# Shaping a nanobody against a viral DNA glycosylase

A loop tyrosine, with a phenylalanine a few residues away, marks the site studied here on a deaminated base DNA N-glycosylase from an unclassified Spounavirinae phage. The binder is a nanobody, and each chain is numbered sequentially. All structures and binding outcomes below are computed predictions, not measurements.

Target sequence, possibly one domain of the protein: MSNMKRARYQRPDKRNLKPLEVRVKGNRLTLTLGADDPKHLNDEYADKVAKTIAKRKGFRKNRGRDSVKVFGQNYLAQRTYYYER

Starting nanobody: EVQLVESGGGLVQPGGSLRLSCAASGVTIRNGLYGWFRQAPGKGREFVATHLNEGSLRRTNYADSVKGRFTISRDNAGNSVYLQMNSLRAEDTAVYYCLFARPSSSSPNDIENYWGQGTQVTVSS

Structure prediction before any mutation:
């Protein structure tokens, strides 16, 4: 079953976090999450999603995150996380 | 000075085609987000078509209402962005705006957003 049906998220405050990039270089993982509302990336839930993805790939050591980047007028927000094994 | 200037709008019958252009000056449209948004009378500005080219990210997105009818493109030099609009409908009537958004060179986490002034597209019998 898909992580959800087509669009279960119907309200503006609904989280719709998507991994835009998961890039591994040796001992390091760079992970970028995207959202259509920047507030969803300034939420502890986003940090948990990033941690879960990193852990599944064997990267458990958090090495920080960038500030939220917002392209356009709330069209695309993204936040990059850094991990090590 | 960075400027984006849209052109190619006009009056067209339903089912027709138009090609919009967005000419960039003071900047090369290369790394960042670029694309098209539109605003119909009495409505907010809505996403139409975008392309993200940042780091290793490369993603093209279309609004559901335009998929299969509209195509975003860019010239190789990054001087212009285009929107090919086919099978136009009355609902496509709007002012179309070009966007280029890029990381600031002095503060890479700050995004500079540049908008054009818009070009009118009217689809009417």
């Amino acid at each position: 079953m898909s992580n959800m049906k087509r669009a279960r998220y119907q309200r503006p405050d609904k989280r719709n976090l998507k991994p835009l990039e998961v890039r591994v270089k040796g001992n390091r993982l760079t992970l970028t999450l995207g959202a259509d509302d920047p507030k969803h990336l300034n939420d502890e839930y986003a940090d948990k999603v990033a941690k879960t993805i990193a852990k599944r790939k064997g990267f458990r050591k958090n090495r920080g995150r960038d500030s939220v980047k917002v392209f356009g007028q709330n069209y695309l927000a993204q936040r990059t996380y850094y991990y090590e094994r | 000075e960075v400027q984006l200037v849209e052109s190619g709008g006009g009056l067209v019958q339903p089912g027709g085609s138009l090609r919009l252009s967005c000419a960039a000056s003071g900047v090369t449209i290369r790394n960042g987000l670029y694309g098209w948004f539109r605003q119909a009378p009495g409505k907010g500005r809505e996403f139409v078509a975008t392309h993200l080219n940042e780091g290793s990210l490369r993603r093209t997105n279309y609004a559901d209402s335009v998929k299969g009818r509209f195509t975003i493109s860019r010239d190789n030099a990054g001087n212009s962005v285009y929107l090919q609009m086919n099978s136009l409908r009355a609902e496509d009537t709007a002012v179309y705006y070009c966007l280029f958004a890029r990381p600031s060179s002095s503060s890479p986490n700050d995004i500079e957003n540049y908008w054009g002034q818009g070009t009118q597209v009217t689809v009417s019998s």

At the start, target Tyr75 lies against binder Leu33, Phe37, Phe47 and Thr50, while target Phe71 meets all three binding loops, CDR1, CDR2 and CDR3. Every mutation is in the binder. Each variant is built on and compared with the reference, the best design so far, which is initially the starting nanobody.

## The binding loops around target Phe71 and Leu20

Problem: What does Leu33Arg/Leu57Ile, in CDR1 and CDR2, do?

Solution: The modelled interface deteriorates sharply. Leu33 rests on target Phe71 and Tyr75, and Leu57 on target Leu20 and Glu21, but the variant cannot be placed reliably. Burying a charge beside the rings may be costly, although neither mutation is tested alone.

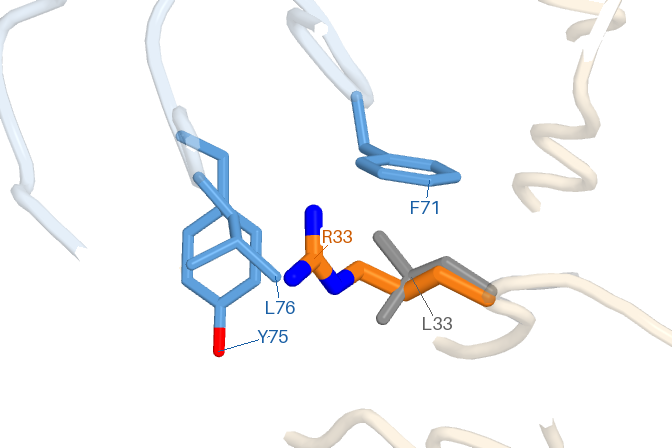
Leu33Arg overlaid near target Phe71 and Tyr75, with the old side chain gray, the new one orange and target residues blue. Here and below, any dashes link polar atoms that lie close in one sampled model; the text counts only contacts that most of the models share.

Problem: How does Leu57Phe/Asn113Tyr, which adds rings to CDR2 and CDR3, fare?

Solution: A large deterioration follows, leaving no dependable pose. In the reference, Asn113 hydrogen-bonds to the backbone of target Gly72. Tyrosine may be too long to keep that bond, or phenylalanine may fit poorly against target Leu20.

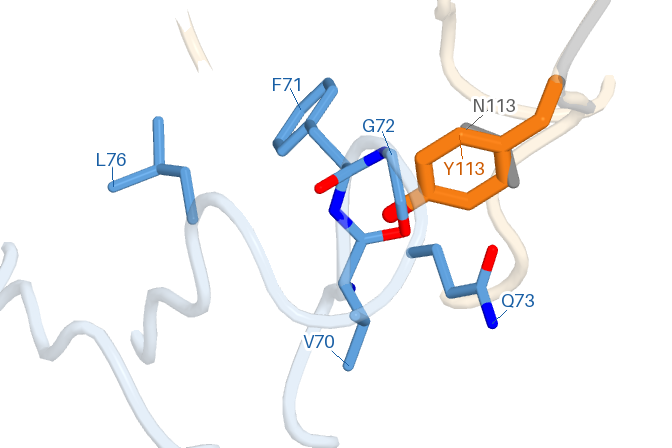
Asn113Tyr overlaid near target Val70, Phe71, Gly72 and Gln73.

Problem: What happens with Leu57Trp in CDR2?

Solution: The modelled interface deteriorates. The binder's position becomes uncertain, so nothing can be said about the new contacts. Perhaps the broad indole ring cannot simply take leucine's place against target Leu20 and Glu21.

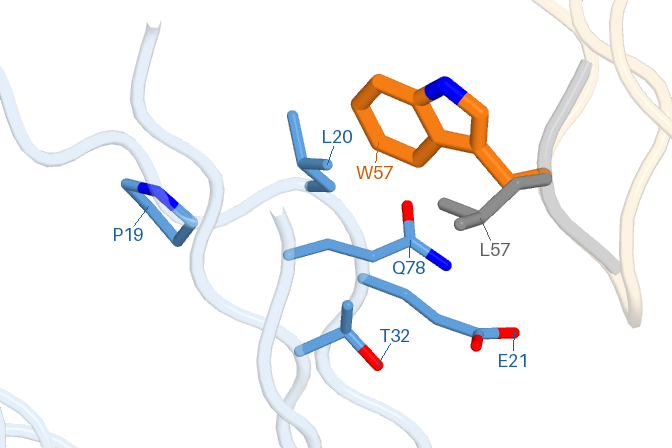
Leu57Trp overlaid near target Pro19, Leu20 and Glu21.

Problem: What comes of Leu33Arg/Arg59Gln, adding a charge to CDR1 and removing one from CDR2?

Solution: The interface deteriorates greatly in the model, and no clear pose emerges. Arg59 lies against target Leu20 and hydrogen-bonds to its backbone, which the shorter glutamine might not reach. Both variants containing Leu33Arg fare badly, casting suspicion on it without isolating it.

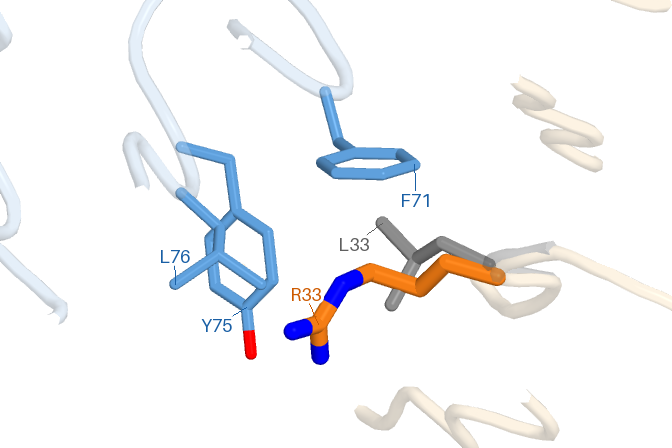
Leu33Arg overlaid beside target Phe71, Tyr75 and Leu76.

Problem: How does the CDR2 pair Glu54Tyr/Leu57Trp compare?

Solution: The modelled interface improves, and this variant becomes the reference. Position 54 gives up a salt bridge to target Lys69, while its new tyrosine lies against target Leu20, Phe71 and Gln78 and retains a hydrogen bond to Gln78. The binder shifts, and Trp57 spreads over target Lys18, Leu20, Gly34, Ala35 and Leu76.

Nearby binder residues change partners. Ser56 moves from target Glu21 to the backbone of Pro19, Arg59 leaves target Leu20 for a salt bridge with Asp36, and Asn61 gains a hydrogen bond to target Tyr75. Since Leu57Trp alone is unfavorable, Tyr54 probably supports a pose in which the indole finds a broad, largely nonpolar surface.

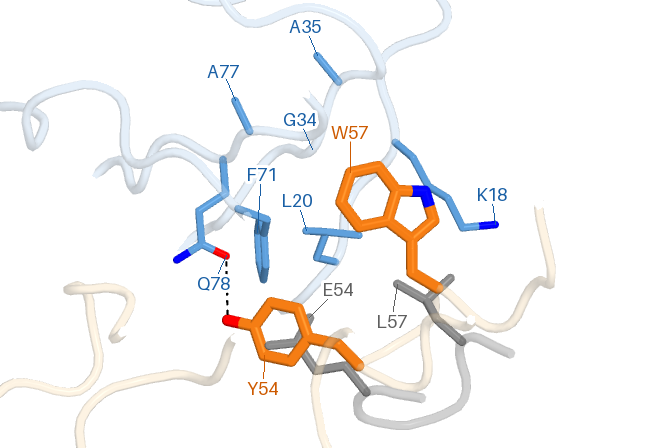
Glu54Tyr/Leu57Trp among target Lys18, Leu20, Gly34, Ala35, Phe71 and Gln78.

## CDR2 and its surroundings, near target Asp36 and Tyr75

Problem: What is the effect of Arg59Lys, which exchanges one positive side chain for another?

Solution: The modelled interface deteriorates severely. Arg59 pairs with target Asp36, whereas the lysine variant has no reliable placement. In this background, arginine's longer reach and forked tip may matter as well as its charge.

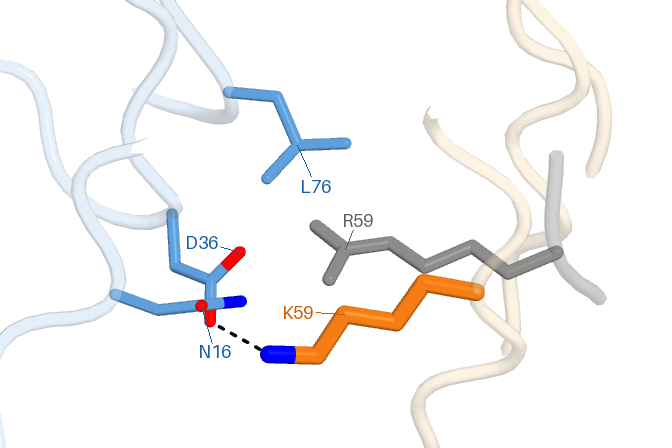
Arg59Lys near target Asn16, Asp36 and Leu76.

Problem: What does Arg59Tyr do at the same position?

Solution: It brings a large deterioration and an unresolved pose. A neutral phenol cannot form a salt bridge with target Asp36, which is a plausible cause.

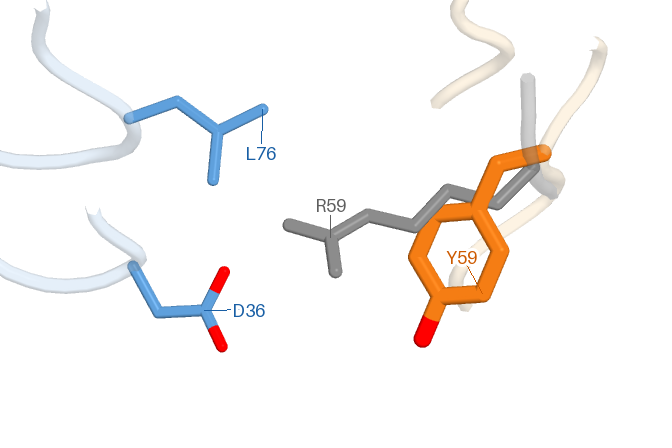
Arg59Tyr overlaid near target Asp36 and Leu76.

Problem: How does Leu52Trp/Ser56Met, enlarging two CDR2 side chains, turn out?

Solution: The predicted interface deteriorates markedly, with no trustworthy pose. Leu52 only grazes target Leu76, and Ser56 hydrogen-bonds to the backbone of target Pro19. A light contact need not mean there is room for tryptophan, and methionine lacks serine's hydroxyl, so either mutation could be responsible.

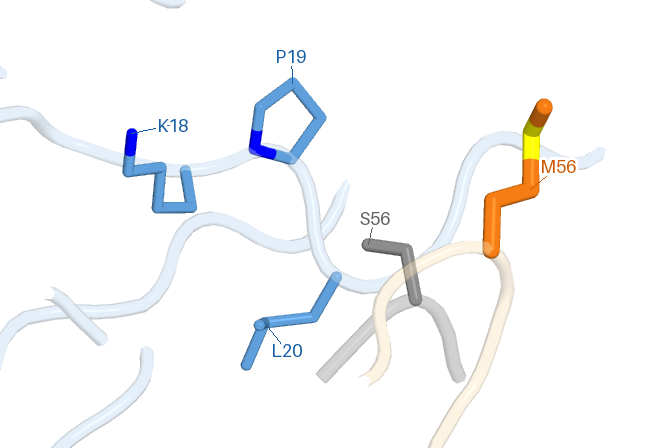
Ser56Met beside target Lys18, Pro19 and Leu20.

Problem: What follows from Thr50Asp, at the start of CDR2?

Solution: The modelled interface deteriorates. Like threonine, aspartate touches target Tyr75 and hydrogen-bonds to it, but binder Asn61 loses its own bond to that tyrosine. This loss, together with the cost of drawing a carboxylate out of water, may explain the result.

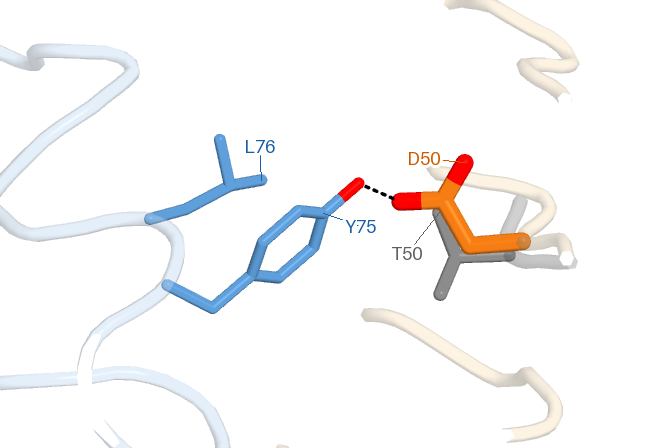
Thr50Asp beside target Tyr75 and Leu76.

Problem: What does Trp57Glu/Leu99Asn, placing polar groups in CDR2 and CDR3, produce?

Solution: It produces a steep deterioration, and the model cannot settle on a pose. Trp57 covers a patch around target Leu20 and Leu76, while Leu99 sits against target Gly72. The replacements probably sacrifice much of this nonpolar packing, though their shares cannot be separated.

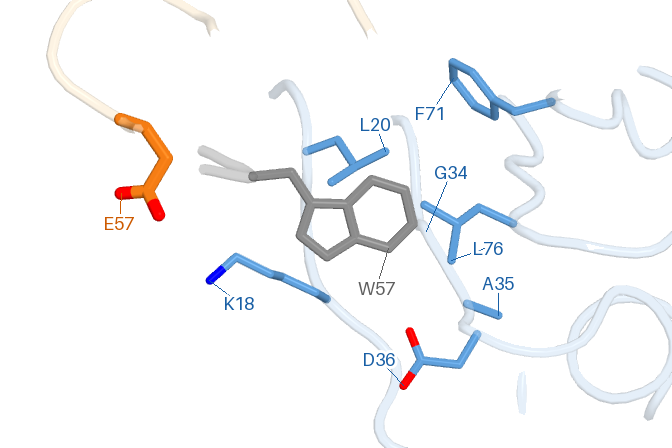
Trp57Glu overlaid near target Lys18, Leu20, Ala35, Asp36 and Leu76.

Problem: How does CDR2 respond to Tyr54Ser/Arg59Lys?

Solution: The modelled interface deteriorates greatly, and the binder's placement is uncertain. Serine is presumably too small to span target Leu20, Phe71 and Gln78 as tyrosine does. However, Arg59Lys alone already harms this reference, so the cost of serine is unknown.

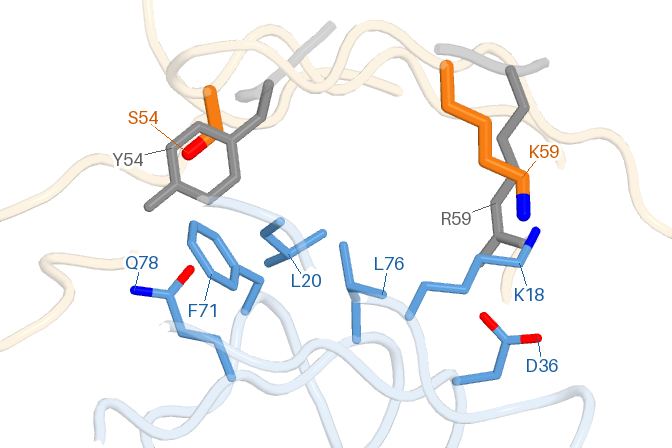
Tyr54Ser/Arg59Lys with target Leu20, Asp36, Phe71 and Gln78.

Problem: What is the result of Ser56Pro/Ala101Glu, in CDR2 and CDR3?

Solution: The result is a large deterioration without a credible pose. Proline restricts the backbone and could break the bond from position 56 to target Pro19. Glutamate may also crowd target Phe71, against which the small Ala101 fits.

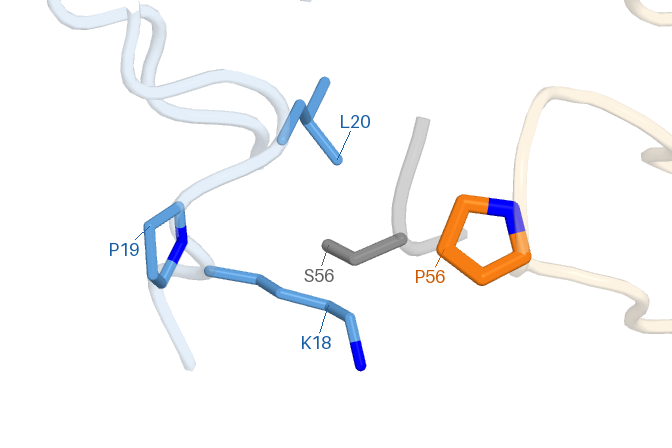
Ser56Pro overlaid near target Lys18, Pro19 and Leu20.

## CDR3 and CDR2 around target Lys69 and Gln78

Problem: What happens when Asn109Ser shortens a CDR3 side chain?

Solution: The modelled interface improves, and Ser109 is carried forward. Asparagine hydrogen-bonds to target Asp66 and Tyr82 and touches Thr80. Serine drops the Tyr82 bond but keeps the other contacts, and the backbones of binder Pro108 and Ser109 now bond to target Gln78. Binder Trp115 also reaches target Gln73.

In exchange, Tyr54 stops packing against target Gln78, and Ser56 loses its bond to target Pro19. The smaller side chain seems to let the loop's backbone approach the target strand.

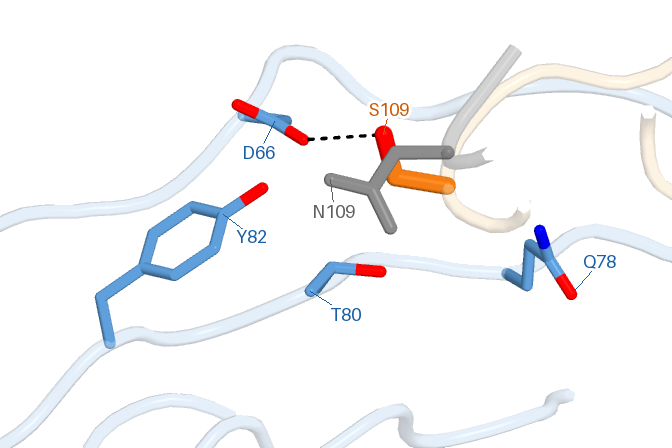
Asn109Ser among target Asp66, Gln78, Thr80 and Tyr82.

Problem: What does the neighboring mutation Asp110Ser do?

Solution: The modelled interface deteriorates sharply. Asp110 forms a salt bridge with target Lys69, whereas serine only brushes Lys69 and Gln78. Binder Trp115 also loses target Gln73. The missing charge pair is the likeliest cause.

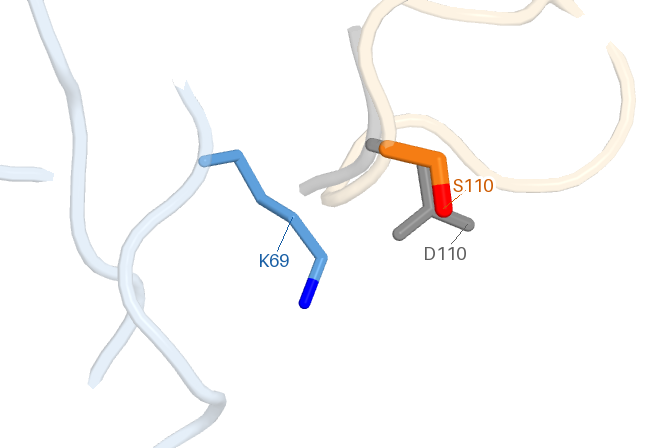
Asp110Ser beside target Lys69.

Problem: How does Arg59Lys/Ser105Pro, in CDR2 and CDR3, fare?

Solution: The interface improves in the model, so both mutations join the reference. Lys59 keeps the salt bridge to target Asp36, and binder Phe37 gains contact with target Gln73. Neither serine nor proline at 105 touches the target consistently.

These contacts do not explain why lysine is now tolerated. Proline may stiffen CDR3, but Ser109 has also arrived since the earlier lysine variants, so no single mutation earns the credit.

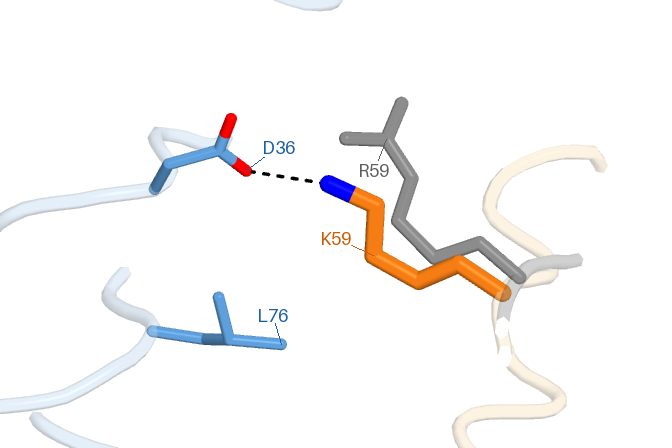
Arg59Lys near target Asp36 and Leu76.

Problem: What comes of adding rings to CDR3 with Leu99Phe/Ile111Tyr?

Solution: The modelled interface deteriorates severely, leaving the pose undetermined. Leu99 meets target Gly72, and Ile111 nestles among target Lys69, Phe71 and Gln78. One or both spaces may be too tight for a rigid ring.

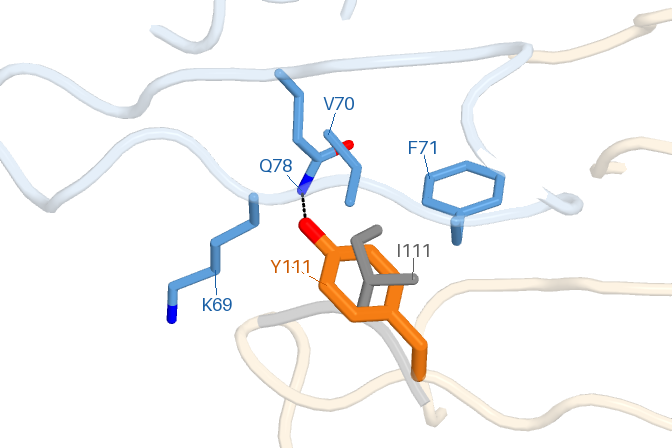
Ile111Tyr near target Lys69, Val70, Phe71 and Gln78.

Problem: What is the effect of Tyr54Phe/Ser109Ala, removing a hydroxyl each from CDR2 and CDR3?

Solution: A large deterioration results. Phe54 still lies against target Leu20 and Phe71, and Ala109 against target Thr80. Yet both positions lose their hydrogen bonds to target Gln78, position 109 loses its bond to target Asp66, and binder Asp110 parts from target Lys69. Packing alone appears unable to replace this polar network.

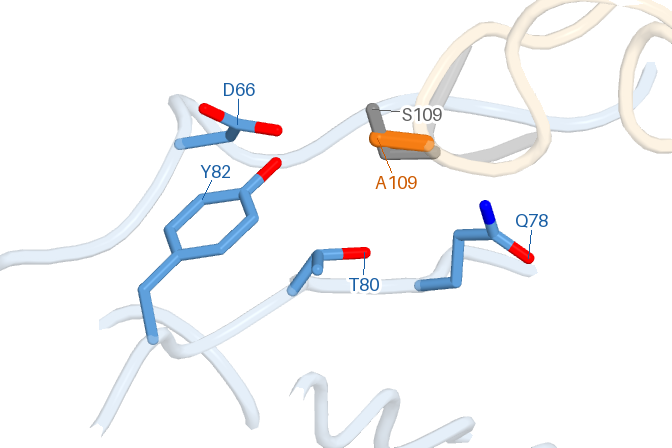
Ser109Ala among target Asp66, Gln78, Thr80 and Tyr82.

Problem: How does Leu52Tyr/Asp110Gln, in CDR2 and CDR3, compare?

Solution: The modelled interface deteriorates greatly, with no dependable placement. Leu52 rests on target Leu76 in this reference, where tyrosine might be cramped. Glutamine removes the charge that pairs with target Lys69, a probable cost given the Asp110Ser result.

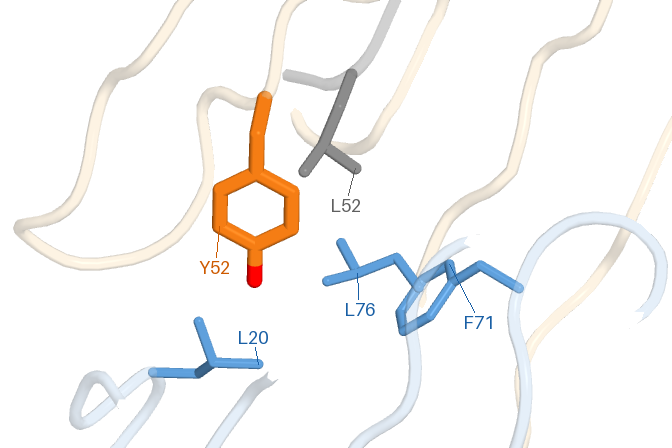
Leu52Tyr near target Leu20, Phe71 and Leu76.

## The whole interface

The best design carries Glu54Tyr/Leu57Trp/Arg59Lys/Ser105Pro/Asn109Ser. Its modelled interface improves greatly on the starting one, although the prediction is only moderately confident.

Final nanobody: EVQLVESGGGLVQPGGSLRLSCAASGVTIRNGLYGWFRQAPGKGREFVATHLNYGSWRKTNYADSVKGRFTISRDNAGNSVYLQMNSLRAEDTAVYYCLFARPSPSSPSDIENYWGQGTQVTVSS

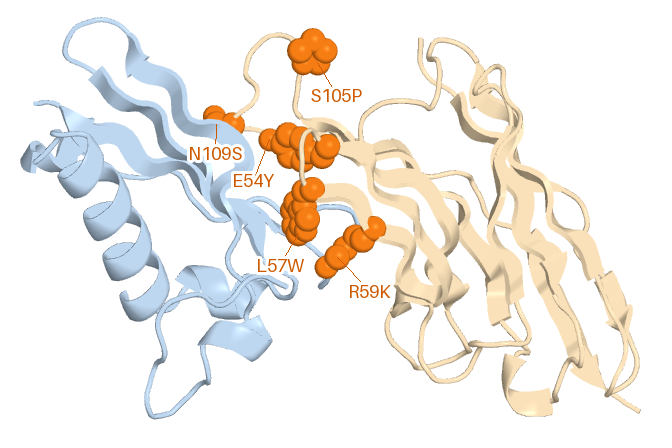
The final complex, with the target pale blue, the binder pale orange and side chains that differ from the start as orange spheres.

The predictions favor uncharged packing around the target loop from Phe71 to Leu76, supplied by binder Leu33, Phe37, Phe47, Leu52, Leu99, Ala101 and Ile111. Neutral polar binder residues complete it: Thr50 and Asn61 bond to target Tyr75, and Asn113 to the loop's backbone. Over target Leu20, the preference is for Tyr54 and Trp57 together, with the tyrosine also bonding to target Gln78.

Around this core, the predictions favor a small hydrogen-bonding residue at binder position 109, an acid at 110 facing target Lys69, and a base at 59 facing target Asp36. Lysine serves as that base only in the variant that also has Pro105 and Ser109.

They disfavor a charge at binder position 50 and the loss of either salt bridge. Less certainly, because the evidence comes from paired mutations, they also disfavor charges at 33, 57 and 101, aromatic rings at 52, 99, 111 and 113, and removing the hydroxyls at 54 and 109 together.